Target: lysozyme from Callosobruchus maculatus, numbered from the first residue shown: MAAPDKTAFRALAVYVMIAMVMSQEADQKCLGCICEAVSGCDTSSKCEGDKCGPYRISPAYWADAGKPTVNGESPDGATAYTNCVSDKSCAGSAVKAYMAKYKKDCNGDGVIDCDDFILIHLFGGDACTEHKLPGAVESRYEKCMKG
Starting binder, a nanobody, numbered straight along its chain: QVQLQESGGGLVQAGGSLRLSCAASERDERIKAMGWFRQGPGKEREFAAAIYLDANIAYYADSVKGRFTISRDNDKNTVYLQMNSLKPDDTAVYYCAAAKRGGYFSSDYPEVYNYWGQGTQVTVSS

Folding the sequences together gives this model.
């Protein structure tokens, strides 16, 4: 009588963990498509109004995300905000922290996924149910998510 | 409910300076940003400056950057707009505003502001 196939058991466990992660967090594809939608993932320190970096993060957003920093900078330093939001990795950490704090079903489809996270990114967690994506942002986001 | 009161407007010669004040009637820790908008004759209301209170970071419209400075009183619900090197194009009614939230749509959009003052006239003569 052959022993149970450990390869099949491991594949099932990995599948379950992947599904749980995709249903609960902003994954790397989602972060990439949010970035693409708001700036084309432009890594220059360019600002659009008071929102800066590839994720176009405002100072209030950064503070609400816990003021992450690069290179051990003090979060109260004069360059802490600018350095973080201009650095794709630090800015991505701010986005993840923000989403963990405010995630909810914004579009009312019964699932919390990237469609909700981009609304939260744009409007904050409190107001994300009251708005739709602007047309240009929506077009870039949808194109990115398909690819 | 928070009420905002502007003061410090008036008539000034081009090249001169004015300091506007905006006092909130009460402390509301939910307020995340305060800012100034202005509306010139025959124009739409436009953003001038804002300060993010928790981050202590100021943001300025390009048309006033380098000439205007927004600041706040650490122990009071008051923000200031120091306006230097004034030009006739700065003539406008200046409105103070306060916002309870951030996100992608931020301090330069009037729609994010929950409270507005009545406005104070600034007139810059040539």
């Amino acid at each position: 009588m052959a022993a149970p196939d450990k390869t099949a058991f491991r594949a099932l466990a990995v599948y379950v963990m992947i599904a749980m992660v995709m249903s609960q967090e902003a994954d790397q594809k989602c972060l990439g498509c949010i970035c693409e939608a708001v700036s084309g993932c432009d890594t220059s320190s360019k600002c659009e109004g008071d929102k800066c970096g590839p994720y176009r993060i405002s100072p209030a957003y950064w503070a609400d995300a816990g003021k992450p920093t690069v290179n051990g900078e003090s979060p109260d330093g004069a360059t802490a905000y600018t350095n973080c939001v201009s650095d794709k990795s630090c800015a991505g950490s701010a986005v993840k922290a923000y989403m963990a704090k405010y995630k909810k079903d914004c579009n009312g489809d019964g699932v919390i996924d990237c469609d909700d996270f981009i609304l939260i990114h744009l409007f904050g967690g409190d107001a994300c149910t009251e708005h739709k994506l602007p047309g240009a942002v929506e077009s870039r986001y949808e194109k990115c998510m398909k690819g | 409910q928070v009420q905002l009161q502007e003061s410090g407007g008036g008539l000034v010669q081009a090249g001169g300076s004015l300091r506007l004040s905006c006092a909130a009637s009460e402390r509301d820790e939910r307020i995340k940003a305060m800012g100034w908008f202005r509306q010139g004759p025959g124009k739409e209301r436009e953003f001038a400056a804002a300060i993010y209170l928790d981050a202590n970071i100021a943001y300025y419209a390009d048309s006033v950057k380098g000439r205007f400075t927004i600041s706040r009183d650490n122990d009071k619900n008051t923000v200031y707009l120091q306006m230097n090197s004034l030009k006739p194009d700065d003539t406008a009614v200046y409105y103070c505003a306060a916002a309870k939230r951030g996100g992608y749509f931020s301090s330069d959009y009037p729609e994010v502001y929950n409270y507005w003052g009545q406005g104070t006239q600034v007139t810059v003569s040539s």

Every structure and every change in binding described here is computed, the changes coming from how a structure prediction model rates each variant's interface; nothing has been measured.

D54 sits in CDR2 of the binder. The baseline, at this point the starting binder, has no reliably modelled pose, so no contact can be assigned to D54. What is the predicted effect of D54->E on complex formation with the target?

Result: Complex formation is predicted to be essentially unaffected, and the baseline stays. E54 has no dependable contacts either. The mutation keeps the negative charge and adds only a little length, which may be why so little changes.

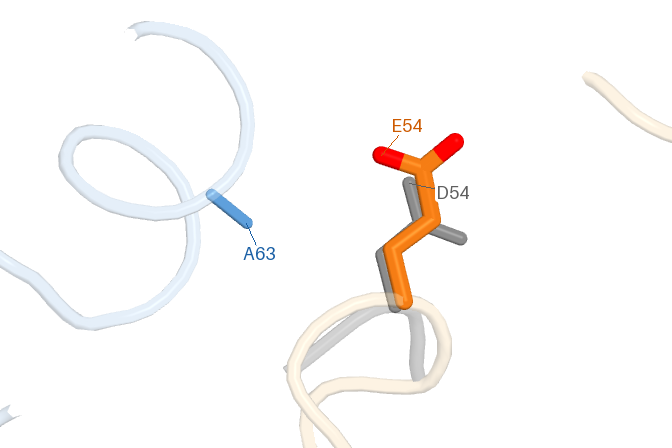
Close-up of D54->E, with the old side chain in gray, the new one in orange and target residue A63 in blue. Only one of the repeated predictions is pictured each time, with dashes for its possible hydrogen bonds; only those that persist from model to model count as bonds in the text.

The next variant joins A55->V in CDR2 with A99->Q in CDR3. Neither alanine has a contact that can be trusted in the baseline. Does this pair of mutations hurt the binder's predicted binding?

Result: No, predicted binding is about the same, and the baseline is kept. There is still no reliable pose, so the contacts cannot say whether either mutation matters by itself.

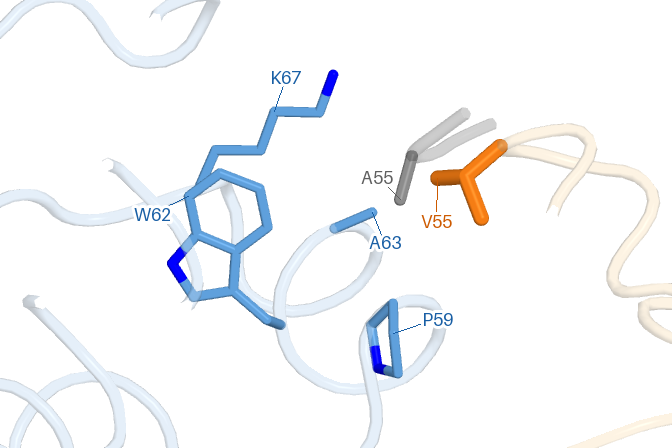
Close-up of A55->V, with target residues P59, W62, A63 and K67.

Y52, also in CDR2, is an aromatic residue with a hydroxyl group. Its partners in the baseline are unknown. A colleague thinks the Y52->V variant is predicted to bind the target more poorly than the baseline. Is that right?

Result: Yes, your colleague is right: binding is predicted to be weaker, and Y52 stays. Valine has neither the ring nor the hydroxyl, which may be the cost, but without a dependable pose no lost contact can be named.

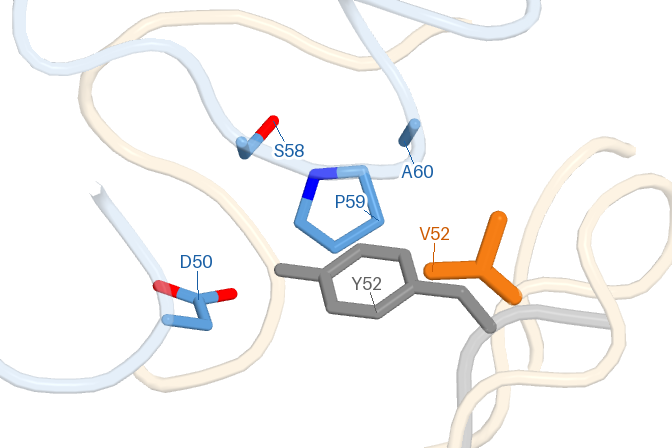
Close-up of Y52->V, with target residues D50, S58, P59 and A60.

F105 lies in CDR3, again with no contact that can be relied on. Is the F105->Y variant predicted to outperform the baseline at binding?

Result: No, the two are predicted to perform alike, and the baseline is unchanged. Y105 keeps the aromatic ring and adds a hydroxyl; the model shows no clear use for it.

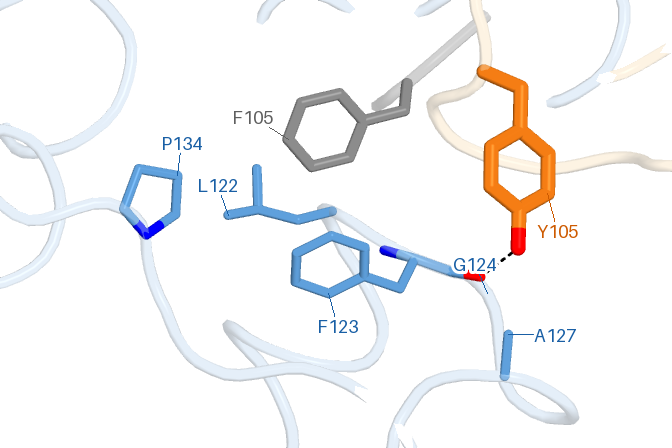
Close-up of F105->Y, with target residues L122, F123, G124, A127 and P134.

Here A55->L in CDR2 is combined with Y104->R in CDR3. The baseline still offers no firm contacts for A55 or Y104. What is the predicted effect on complex formation?

Result: Complex formation is predicted to be disfavoured, so neither mutation is kept. One adds bulk, and the other swaps an aromatic ring for a positive charge. The two arrive together and no pose is reliable, so the loss cannot be assigned to either.

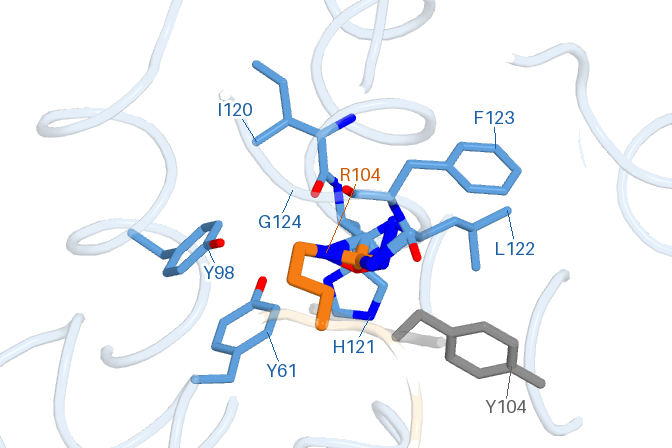
Close-up of Y104->R, with target residues Y61, Y98, I120, H121, L122, F123 and G124.

D108 is an acidic residue in CDR3, with no trustworthy contact in the baseline. Does D108->L hurt the binder's predicted binding?

Result: No, it helps, and by a large margin. L108 is carried forward into the baseline, which now has a confidently modelled pose. The leucine rests against the target's G49, next to the acidic D50. Removing a negative charge from this neighbourhood and adding a greasy side chain probably both suit it.

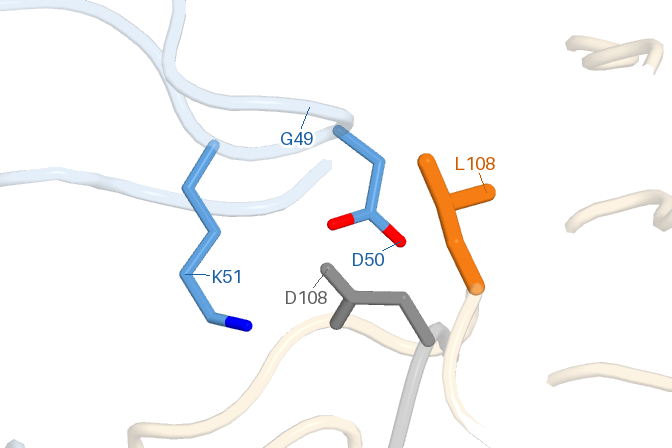
Close-up of D108->L, with target residues G49, D50 and K51.

With a pose in hand, S106 in CDR3 is seen to hydrogen-bond to the target's D50. Is it true, as a colleague suspects, that the S106->H variant is predicted to bind more poorly than the baseline?

Result: Yes, much more poorly, so S106 stays. H106 keeps the hydrogen bond to D50 and adds contact with the target's K51. Elsewhere, the binder's Y59 shifts from the target's P59 to G49, and the binder's K32 loses the target's A60. The larger side chain may disturb the fit, though the contacts explain so large a drop only in part.

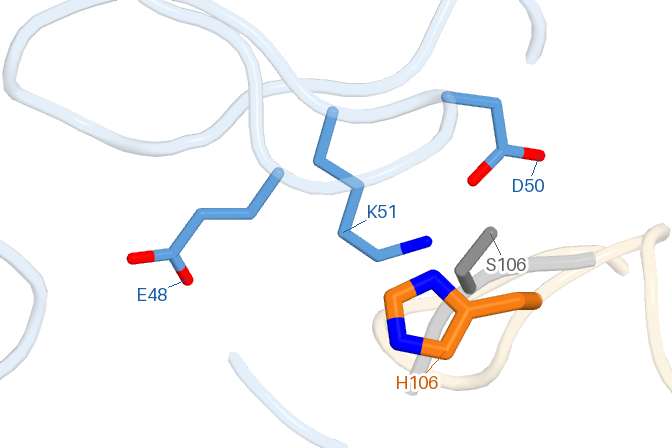
Close-up of S106->H, with target residues E48, D50 and K51.

The same serine, still hydrogen-bonded to the target's D50, is now replaced by a greasy residue. Is the S106->L variant predicted to outperform the baseline?

Result: No, it is predicted to underperform badly, and S106 remains. The confident pose disappears. Leucine is bulkier than serine and cannot hydrogen-bond through its side chain, so it probably suits a place beside an acidic residue poorly.

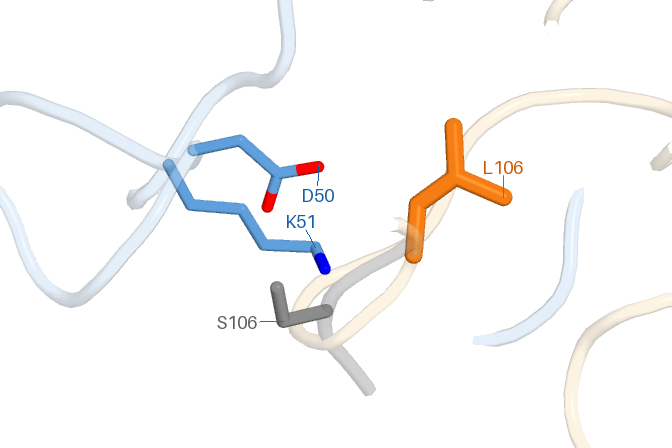
Close-up of S106->L, the variant laid onto the earlier design's pose, with target residues D50 and K51.

In CDR2, I57 lies against the target's P59 and Y81. In CDR3, the backbone of S107 hydrogen-bonds to the target's D50. What is the predicted effect of making I57->K and S107->D together?

Result: Complex formation is predicted to be strongly disfavoured, with no reliable pose left, and the baseline stands. The lysine puts a charge where a greasy side chain was, and the aspartate brings a negative charge towards D50. Either could do harm; the pair does not show which matters more.

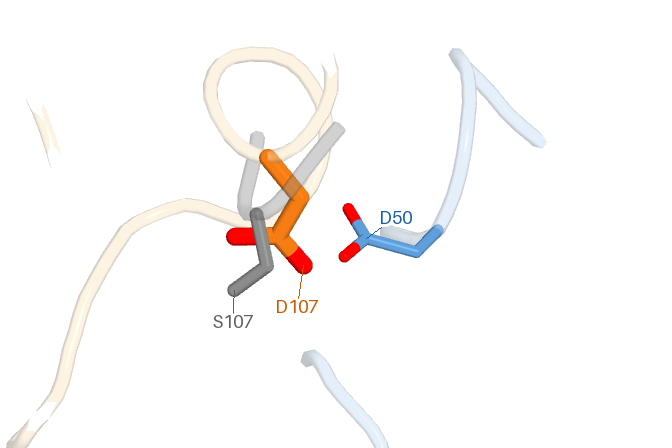
Close-up of S107->D, the variant laid onto the earlier design's pose, with target residue D50.

Y104 in CDR3 lies against the target's L122 and P134, while its backbone hydrogen-bonds to K51 and L122. L108 touches the target's G49. Does combining Y104->G with L108->E hurt predicted binding?

Result: Yes, severely, and both mutations are dropped. The pose is no longer dependable. Glycine gives up the whole tyrosine side chain, and glutamate returns a negative charge to position 108, close to D50. The two effects cannot be separated here.

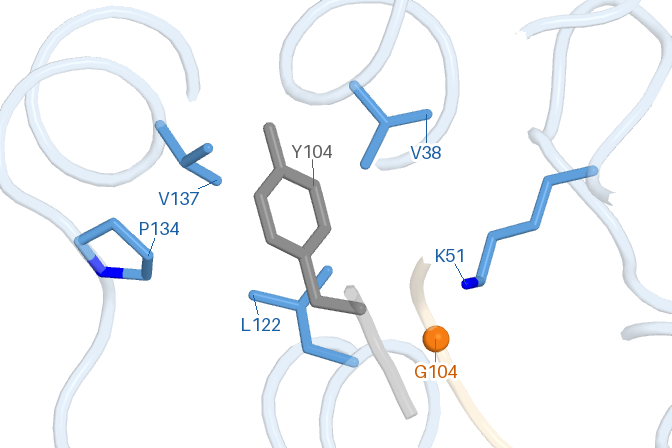
Close-up of Y104->G, the variant laid onto the earlier design's pose, with target residues V38, K51, L122, P134 and V137.

Now G103->A is paired with Y104->N. The backbone of G103 hydrogen-bonds to the target's K51, and Y104 has the contacts just described. A colleague expects this variant to be predicted a poorer binder than the baseline. Do you agree?

Result: No, it is predicted to bind more strongly, a plain gain, and A103 and N104 both join L108 in the baseline. A103 now touches the target's A60, Y61 and Y98, and its backbone hydrogen-bonds to S58 and Y61. The N104 side chain hydrogen-bonds to S58 and to the backbone of R56, S58 and H121, and also lies against Y61. The binder's K32 loses A60 and its salt bridge with D64. The new polar contacts probably outweigh that loss, but the mutations share the credit.

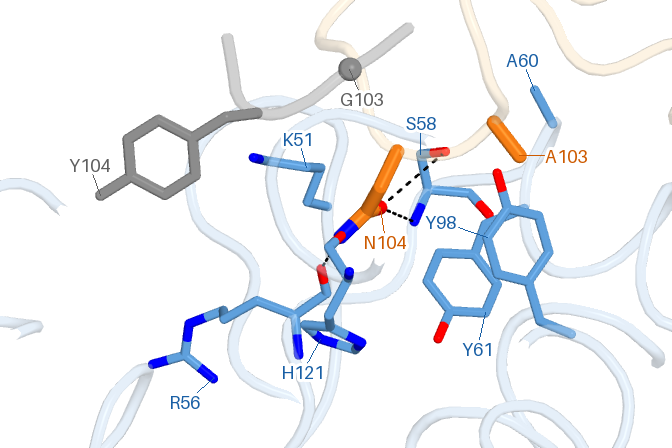
Close-up of Y104->N and G103->A, the old binder laid onto the new pose, with target residues K51, R56, S58, A60, Y61, Y98 and H121.

A55 in CDR2 touches the target's P59 and W62, while P110 in CDR3 has no steady contact. Is the variant with A55->V and P110->E predicted to outperform the baseline?

Result: No, it is predicted to underperform, and the baseline holds. V55 keeps W62 but loses P59, and E110 still touches nothing steadily. The extra bulk at 55 may spoil a close fit, though P110->E could also contribute.

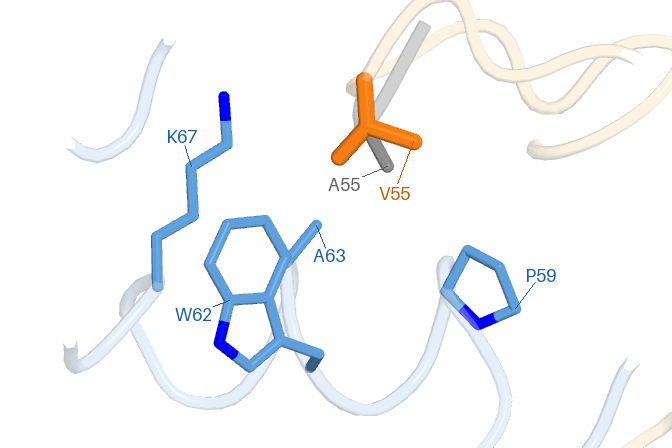
Close-up of A55->V, with target residues P59, W62, A63 and K67.

Y52 now has visible partners: it hydrogen-bonds to the target's D50 and lies against D50, P59 and A60. What is the predicted effect of Y52->R on complex formation?

Result: Complex formation is predicted to be strongly disfavoured, so Y52 stays. The confident pose is gone. Arginine's positive charge might seem a good match for D50, but it apparently does not make up for the lost aromatic ring.

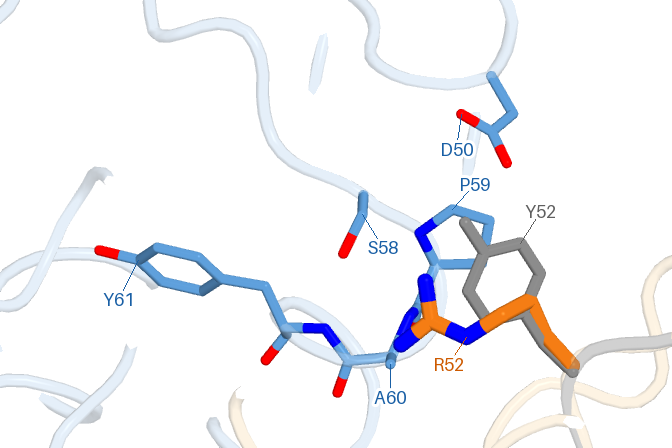
Close-up of Y52->R, the variant laid onto the earlier design's pose, with target residues D50, S58, P59, A60 and Y61.

S107 in CDR3 hydrogen-bonds to the target's D50 through both its backbone and its side chain. Does S107->F hurt predicted binding?

Result: Yes, binding is predicted to be weaker, and the serine is retained. F107 keeps only the backbone hydrogen bond, although the binder's F105 gains contact with the target's F123. Losing the serine hydroxyl beside D50 is the likely cost.

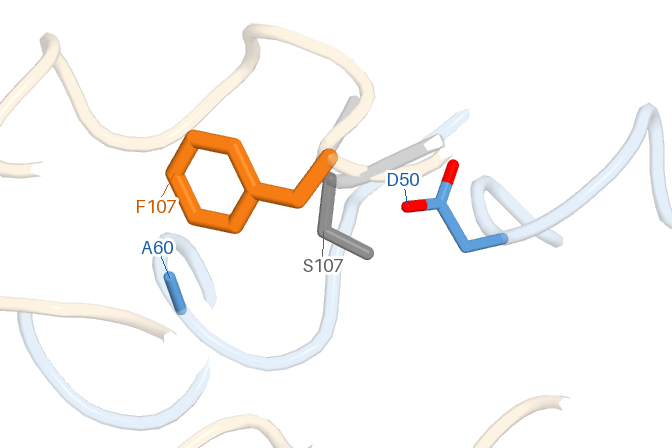
Close-up of S107->F, with target residues D50 and A60.

This variant carries M34->V in CDR1 and A55->V in CDR2. M34 has no steady contact with the target; A55 touches P59 and W62. Is a colleague right that it is predicted to bind more poorly than the baseline?

Result: Yes, it is predicted to be poorer, and neither mutation is kept. As before, V55 holds W62 but loses P59, while V34 makes no steady contact. The extra bulk at 55 is again a plausible cause, but M34->V cannot be ruled out.

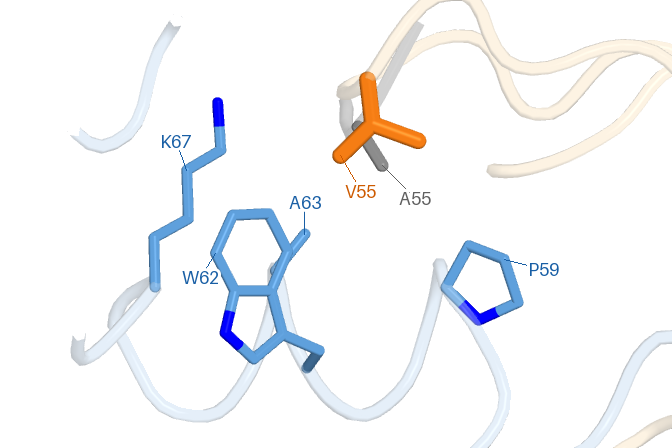
Close-up of A55->V, with target residues P59, W62, A63 and K67.

Y52 still bonds to the target's D50 and lies against D50, P59 and A60. Is the Y52->K variant predicted to outperform the baseline?

Result: No, it is predicted to do far worse, and the baseline is unchanged. No reliable pose survives. Lysine, like arginine, offers a positive charge to D50 but no ring to cover P59 and A60.

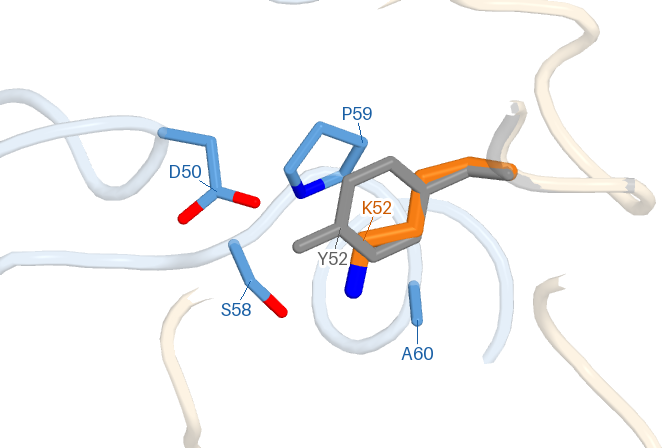
Close-up of Y52->K, the variant laid onto the earlier design's pose, with target residues D50, S58, P59 and A60.

Y52->K is tried again, this time with L108->G. Y52 has the same partners, and L108 touches the target's G49 and D50. What is the predicted effect on complex formation?

Result: Complex formation is predicted to be strongly disfavoured, and both residues stay as they were. The pose is lost. Y52->K is already very damaging alone, so the further cost of removing the leucine side chain cannot be read from this variant.

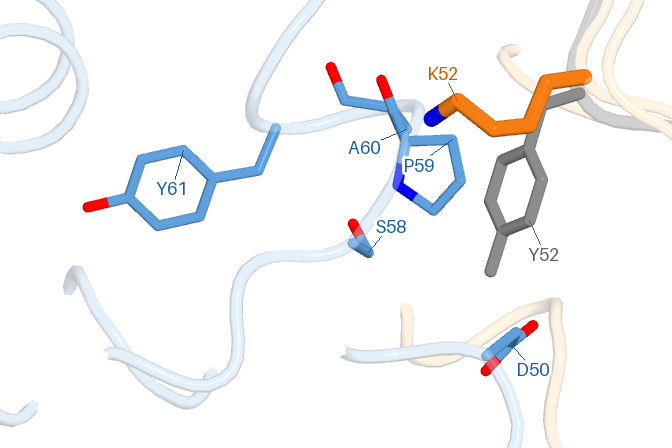
Close-up of Y52->K, the variant laid onto the earlier design's pose, with target residues D50, S58, P59, A60 and Y61.

Finally for Y52, with its hydrogen bond to D50 and its contacts with D50, P59 and A60, comes an uncharged, greasy replacement. Does Y52->I hurt predicted binding?

Result: Yes, badly, and Y52 is kept. The pose again becomes unreliable. Isoleucine is greasy but has no ring and no hydroxyl, so greasiness alone does not seem to be enough here.

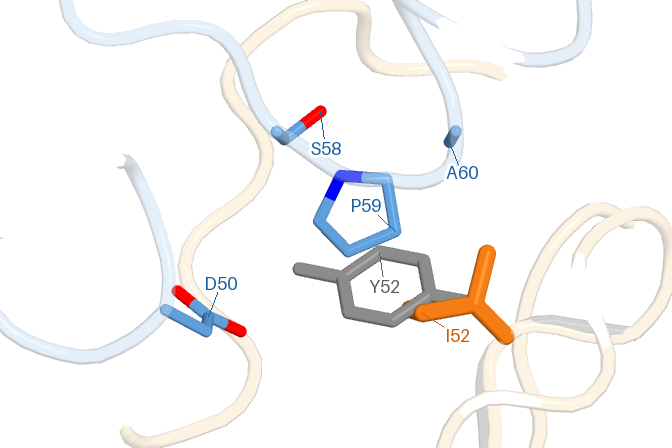
Close-up of Y52->I, the variant laid onto the earlier design's pose, with target residues D50, S58, P59 and A60.

The best design overall is therefore the baseline carrying D108->L, G103->A and Y104->N, predicted to bind far better than the starting binder: QVQLQESGGGLVQAGGSLRLSCAASERDERIKAMGWFRQGPGKEREFAAAIYLDANIAYYADSVKGRFTISRDNDKNTVYLQMNSLKPDDTAVYYCAAAKRGANFSSLYPEVYNYWGQGTQVTVSS

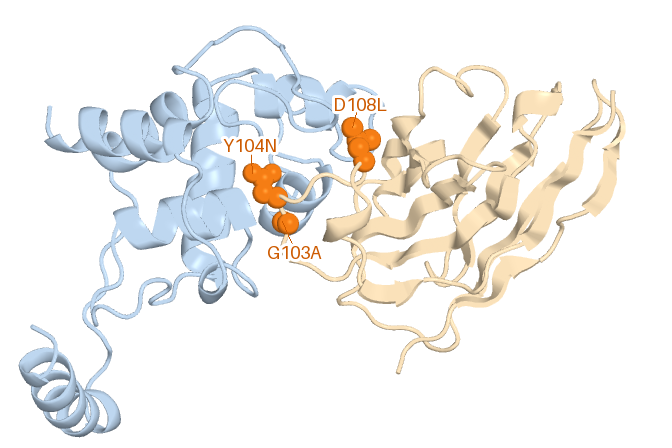
The whole final complex, with the target in pale blue, the binder in pale orange and the side chains that differ from the start as orange spheres.

What does this lysozyme want from a binder? The predictions favor a CDR2 and CDR3 surface built around the target's D50 and the nearby P59, A60 and Y61. Position 52 wants tyrosine, with both ring and hydroxyl: valine, isoleucine, lysine and arginine are all predicted to be worse. Positions 106 and 107 favor serine, small and able to hydrogen-bond to D50; bulky replacements are predicted to cost binding at both. Position 108 favors a greasy leucine over the original aspartate, and acids are best avoided there. Alanine at 103 and asparagine at 104 work well as a pair, though their separate shares are unknown. Position 55 seems to prefer a small alanine against P59 and W62, and position 57 a greasy isoleucine against P59 and Y81, but both lessons rest on mutations made in combination and remain tentative.